# Fitting a helical minibinder to an HPt domain

This site on an HPt domain-containing protein from Desulfovibrionales posed a problem of mixed chemistry. A patch of methionine, leucine and phenylalanine lay between basic residues on one side and both acidic and basic residues on the other. Covering such a surface means displacing water without leaving charges unpartnered. All structures and binding effects described here were computed, and none was measured.

Target sequence: MTDPADTRPPINEAWLTRMRSTKPEFLAKLFEVFLEDEPRRITALGDAVCRADLEMVRYLAHSIKGAAATLGMERLCDASRELEHAAKDGQAEALAVQYTQVLGEMEAVFEVMRG

Starting binder, 63 residues: SIKEELQIAIKILSAILQVLENIHAEMEASGGADEKSKKTVEEKINLTEMAIIALKYKLSHMP

The predicted pose of the binder on its target:
């Protein structure tokens, strides 16, 4: 579920508009790669959360955070950073809640990419 | 390491991008640059941005 107070779109609109305007075929390829790669990564993250594997949660959340930052996905980046922090701090009880937020933000990004 | 090499490449490309953006801004401000020269700089900016994005995405998934 998205935070109703957070009105940012799943992908930064200025970034997306500029990419569509200047490099539309490159953008299409980036989205193709993201849609191919990230479902496996979010599934692996969910499995690690279920196992309370803090090291794997930290690693995968960090990876998703980096990809989100690169592609203008501010909400996904923030959610991934919070999950990474919870794993670093040993907050096993918080992982499921934070993972649910990451998953929701990832799905919102997929929806934008698929149109 | 390969990760460190990518980080260095991204820093170099980012510096190049800044120079290109400065050149482009000066061309726009001066009004003296011909259209072919402005398009060439714009193409270089575009290619440099693409390279940076691709490398950053790859870097984000490296251990």
């Amino acid at each position: 579920m998205t935070d109703p107070a957070d009105t940012r779109p799943p992908i930064n609109e200025a970034w997306l508009t500029r990419m569509r305007s200047t490099k539309p075929e490159f953008l299409a390829k980036l989205f193709e790669v993201f849609l191919e790669d990230e479902p496996r990564r979010i599934t692996a993250l969910g499995d690690a959360v279920c196992r309370a594997d803090l090291e794997m949660v930290r690693y995968l959340a960090h990876s998703i955070k980096g990809a989100a930052a690169t592609l203008g996905m501010e909400r996904l980046c923030d959610a991934s950073r919070e999950l990474e922090h919870a794993a670093k701090d040993g907050q096993a009880e918080a992982l499921a809640v934070q993972y649910t937020q990451v998953l929701g933000e990832m799905e919102a990004v997929f929806e934008v990419m698929r149109g | 390491s390969i990760k460190e090499e990518l980080q260095i490449a991204i820093k170099i490309l980012s510096a190049i991008l800044q120079v290109l953006e400065n050149i482009h801004a000066e061309m726009e401000a001066s009004g003296g640059a011909d259209e072919k020269s402005k398009k060439t700089v714009e193409e270089k900016i575009n290619l440099t941005e693409m390279a940076i994005i691709a490398l950053k995405y790859k870097l984000s998934h490296m251990p």

The binder initially met the target through its second helix. Binder N46 and E49 faced the basic edge, M50, I53 and Y57 covered the hydrophobic patch, and K56, S60 and H61 completed the interface. Each step mutated the best design so far, called the template.

Step 1. The variant with E to K at position 26 and D to S at position 34, modelled with the target, seemed a stronger binder. Neither position, in the first helix and a loop respectively, touched the target steadily before or after, so contacts did not explain the gain. Both mutations entered the template.

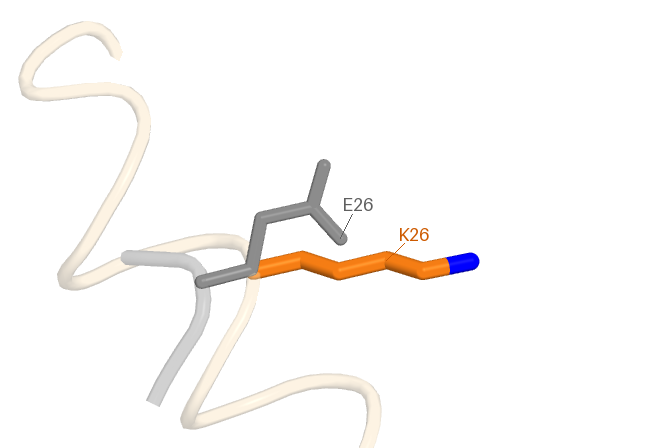
E to K at position 26, with no target residue near enough to draw; close-ups show old side chains gray, new ones orange and target residues blue. Each close-up shows one of several predicted models, with close polar atoms joined by dashes; a bond that most other predictions lack is treated as absent in the text.

Step 2. Against the template, K to V at position 56 lost heavily on predicted binding. The lysine had rested against target T70, whereas the variant could not be placed reliably. Valine, short and branched, may have lacked the reach or suited the helix poorly.

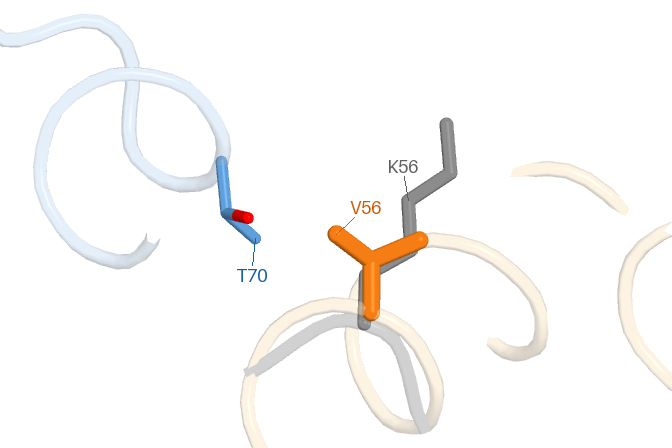
K to V at position 56, beside target T70.

Step 3. The binder carrying I to R at position 53, Y to T at position 57 and P to K at position 63 was predicted to bind far more weakly than the template. I53 had contacted target M19, F26 and L30, while Y57 had covered target V33, F34, A67 and L71 and hydrogen-bonded to E38. The terminal proline had only grazed target Y59. No convincing complex emerged, plausibly because the hydrophobic centre gained a charge and lost a ring.

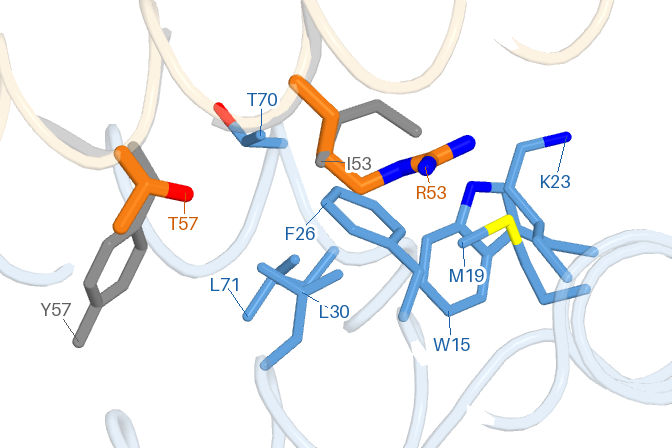
Y to T at position 57 and I to R at position 53, overlaid on the template's pose near target M19, F26 and L30.

Step 4. With I to Y at position 53, the modelled variant seemed a much weaker binder. This mutation alone left the binding mode uncertain, suggesting that the space among target M19, F26 and L30 suited a compact aliphatic group better than a phenol ring.

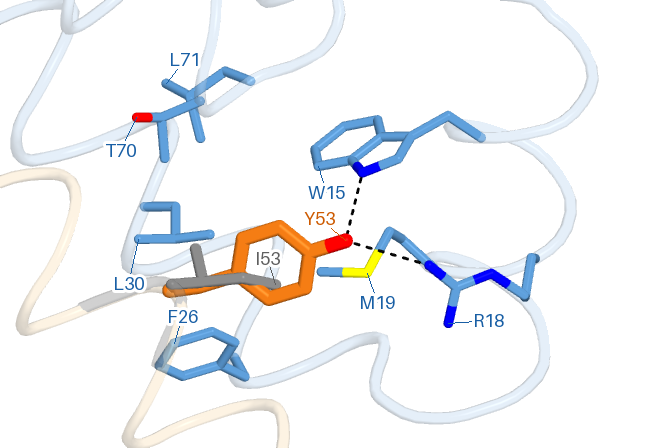
I to Y at position 53, among target M19, F26 and L30.

Step 5. Compared with the template, E to R at position 49 lost badly on computed binding. The glutamate had formed salt bridges with target R18 and K23. The variant found no dependable placement, probably because arginine set positive charge against positive charge.

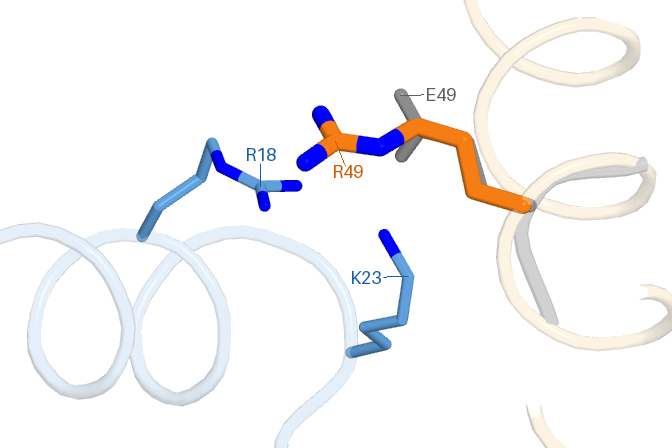
E to R at position 49, overlaid on the template's pose beside target R18 and K23.

Step 6. The design carrying N to D at position 46 and E to R at position 49 was predicted to underperform the template severely. N46 had hydrogen-bonded to target K23 and the backbone of T22. The complex was again poorly defined, so a nearby acid apparently could not offset the charge reversal.

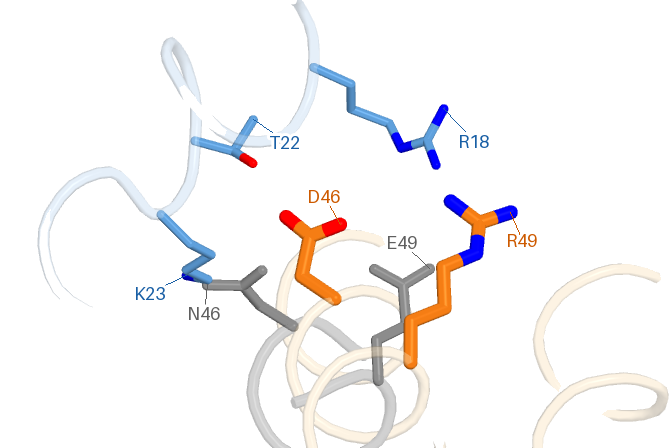
N to D at position 46 and E to R at position 49, near target R18, T22 and K23.

Step 7. The variant with S to T at position 60 appeared to bind more strongly when modelled. Threonine kept serine's packing against target G66 and A67 but exchanged a backbone hydrogen bond to target S63 for hydrogen bonds to R41. Its extra methyl group may have reseated the helix end: binder H61 gained contact with target D37 and lost its bond to S63, binder M62 made a backbone hydrogen bond to target Y59, and binder Y57 left target V33 and L71. This became the template.

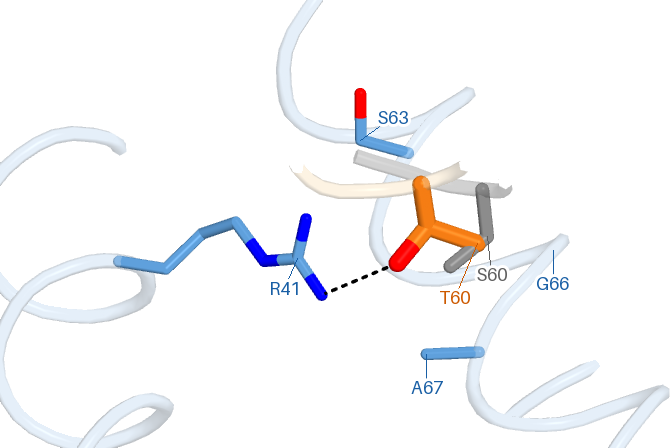
S to T at position 60, with target R41, S63, G66 and A67.

Step 8. Against the template, N to R at position 46, H to R at position 61 and P to A at position 63 lost heavily on predicted binding. R61 formed a salt bridge with target D37, and A63 engaged target Y59. However, position 46 surrendered its hydrogen bonds to target T22 and K23, position 61 those to target E38 and R41, and T60 part of its bonding to R41. These losses presumably outweighed the gains.

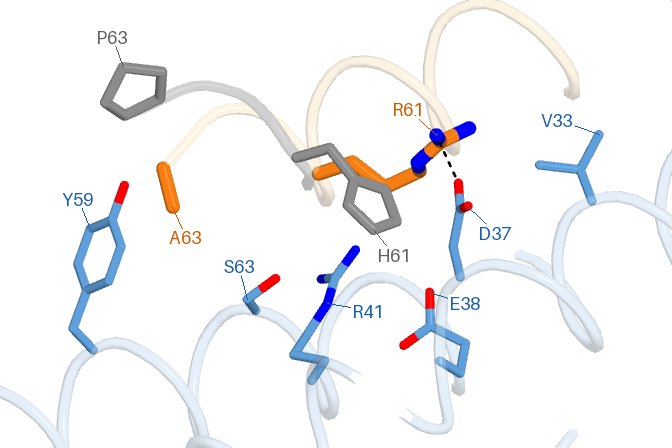
H to R at position 61 and P to A at position 63, near target D37, E38, R41 and Y59.

Step 9. The binder carrying E to L at position 49 and M to I at position 50 was expected to fall far short of the template. Leucine could not pair with target R18 and K23, and branched isoleucine might not lie along target K23 and F26 as flexible methionine had. No trustworthy arrangement emerged, and the effects could not be separated.

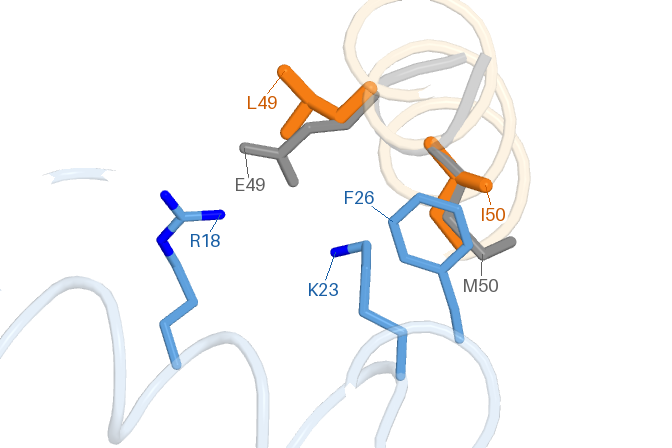
E to L at position 49 and M to I at position 50, overlaid on the template's pose near target R18, K23 and F26.

Step 10. With I to K at position 8, H to K at position 61 and M to V at position 62, the modelled variant seemed a stronger binder. K61 replaced histidine's hydrogen bonds to target E38 and R41 with a salt bridge to D37. V62 only brushed target Y59, losing the backbone bond, and position 8 had no lasting contact either way. The charge pair was a plausible contributor, though not isolated. All three mutations were carried forward.

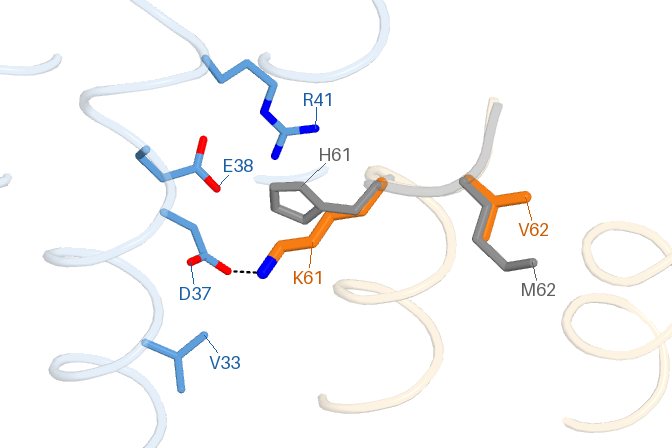
H to K at position 61 and M to V at position 62, near target D37, E38 and R41.

Step 11. Relative to the template, M to F at position 50, I to P at position 53 and Y to K at position 57 lost by a wide margin on computed binding. The original residues had covered target M19, F26, L30 and F34, and the variant had no clear docking position. Proline probably disturbed the helix, while lysine would have brought charge onto an oily surface.

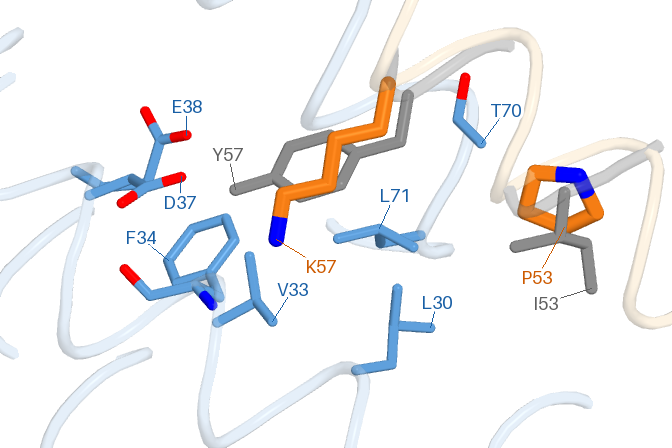
Y to K at position 57 and I to P at position 53, overlaid on the template's pose near target L30, F34 and E38.

Step 12. The design carrying E to K at position 49, T to V at position 60 and K to P at position 61 was predicted to underperform the template greatly. Its placement was uncertain, and each mutation offered a possible cause. Lysine would repel target R18 and K23, valine lacked a hydroxyl for target R41, and proline could not pair with target D37.

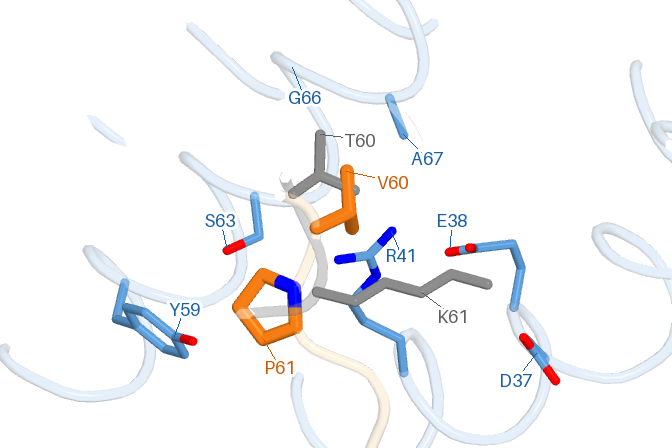
T to V at position 60 and K to P at position 61, overlaid on the template's pose near target D37, R41 and A67.

Step 13. The variant with I to W at position 53 and K to H at position 56 seemed a far weaker binder in the model. No reliable complex remained. Like tyrosine earlier, tryptophan may have crowded target M19, F26 and L30, although replacing the lysine beside target T70 could also have mattered.

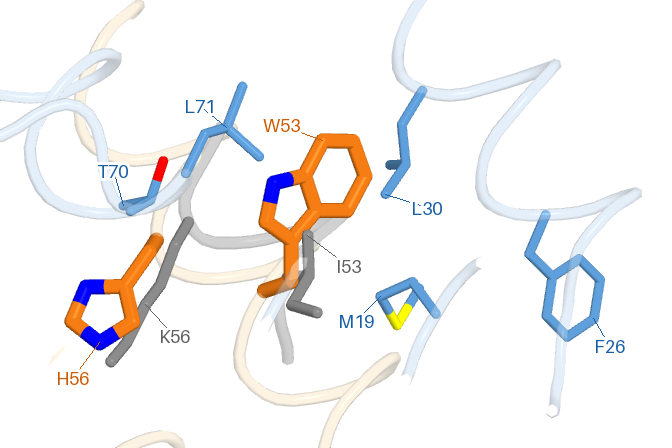
I to W at position 53 and K to H at position 56, with target M19, F26, L30 and T70.

Step 14. Against the template, S to T at position 14, E to K at position 42 and P to A at position 63 roughly tied on predicted binding. The first two positions, both helical, had no persistent target contact, and alanine skimmed target Y59 as proline had. The template was retained.

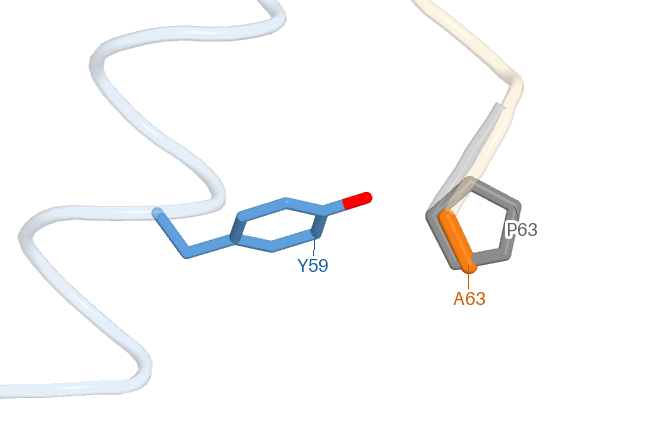
P to A at position 63, beside target Y59.

Step 15. The binder carrying E to R at position 21 and T to S at position 60 was predicted to trail far behind the template. Serine gave up the bonds to target R41 and returned to a backbone bond with S63. Binder Y57 and K61 lost packing against target E38 and D37 respectively, though both gained other contacts. Position 21 lay outside the interface, making the loss of threonine the likelier cause, consistent with step 7.

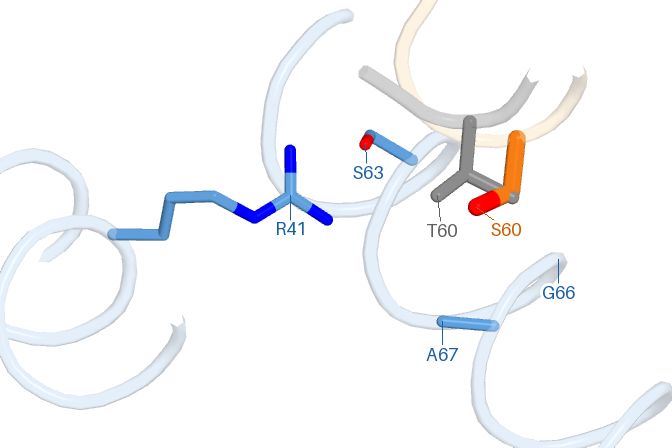
T to S at position 60, with target R41, S63, G66 and A67.

Step 16. With Y to F at position 57, K to E at position 61 and V to L at position 62, the modelled variant appeared to bind much more weakly. Its binding mode was unresolved. Phenylalanine lacked the hydroxyl for bonding to target E38, and glutamate would face the like charge of target D37. Either could have hurt, whereas V62 had scarcely met target Y59.

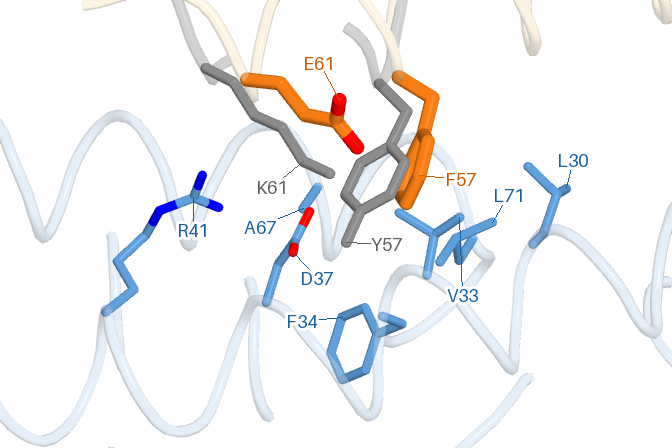
Y to F at position 57 and K to E at position 61, near target L30, F34 and D37.

Step 17. Compared with the template, K to E at position 26, T to S at position 60 and K to H at position 61 lost heavily on computed binding. All three restored starting residues. Serine again bonded to target S63 instead of R41, while histidine regained hydrogen bonds to target E38 and R41 but forfeited the D37 salt bridge. This fitted a preference for T60 without isolating it.

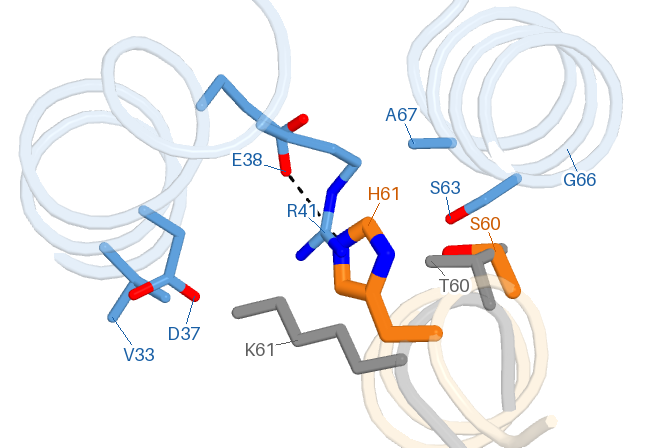
T to S at position 60 and K to H at position 61, near target D37, E38, R41 and S63.

Step 18. The design carrying N to E at position 46 and M to W at position 50 was predicted to underperform the template. Tryptophan kept methionine's contacts and also reached target M19 and L27. However, E46 lacked asparagine's hydrogen bonds, E49 lost its salt bridge to target K23, and I53 left target L30. The added packing apparently did not repay those losses.

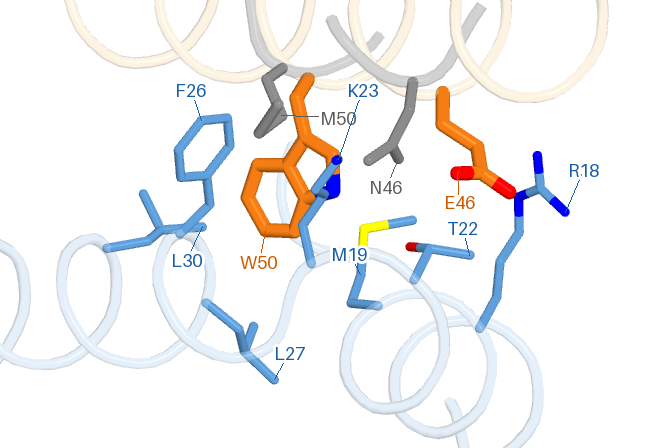
M to W at position 50 and N to E at position 46, near target M19, T22, K23, F26 and L27.

Step 19. The variant with A to V at position 54, K to W at position 61 and P to I at position 63 seemed about equal to the template in modelled binding. Valine touched target F26 as alanine had, and position 63 remained marginal. Tryptophan lay against target D37 and R41, perhaps compensating for the lost salt bridge. The template stayed unchanged.

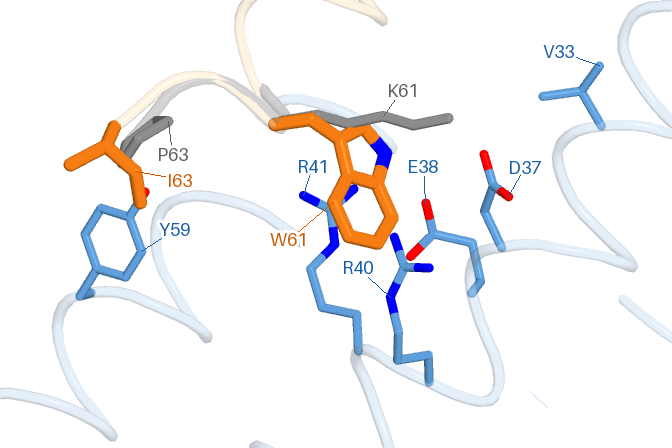
K to W at position 61 and P to I at position 63, near target D37, R41 and Y59.

The best design was the template from step 10, predicted to bind far better than the starting binder. It carried K8, K26, S34, T60, K61 and V62.

Final sequence: SIKEELQKAIKILSAILQVLENIHAKMEASGGASEKSKKTVEEKINLTEMAIIALKYKLTKVP

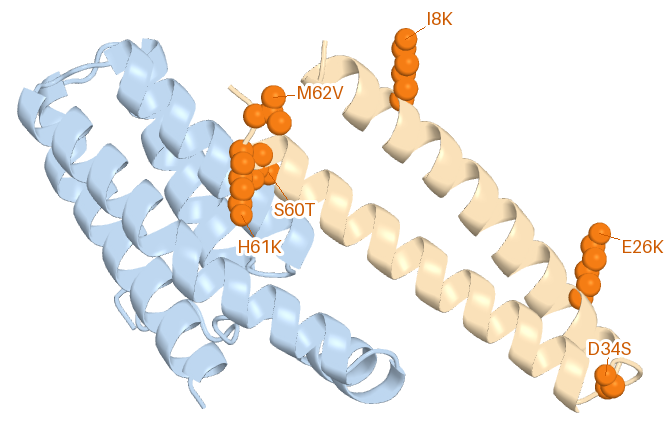
The final complex, with the target pale blue, the binder pale orange and side chains differing from the start as orange spheres.

The predictions favored a single helical face with a closely fitted hydrophobic centre. Binder I53 supplied a compact aliphatic group for target M19, F26 and L30, flanked by flexible M50 and a small residue at position 54. Binder Y57 offered both a ring for target L30, F34 and A67 and a hydroxyl for E38, although neither Y57 nor M50 was mutated alone.

Around that centre, the predictions favored an acid at position 49 for target R18 and K23, lysine's long chain at 56 beside target T70, and threonine over serine at 60 near target R41. Less directly, they supported a hydrogen-bonding amide at 46 and either lysine or tryptophan at 61 beside target D37. They disfavored positive charge at 49, large rings at 53 and valine at 56. On the evidence of combined mutations only, they also argued against charge in the hydrophobic centre, proline in the binding helix and an acid at 61.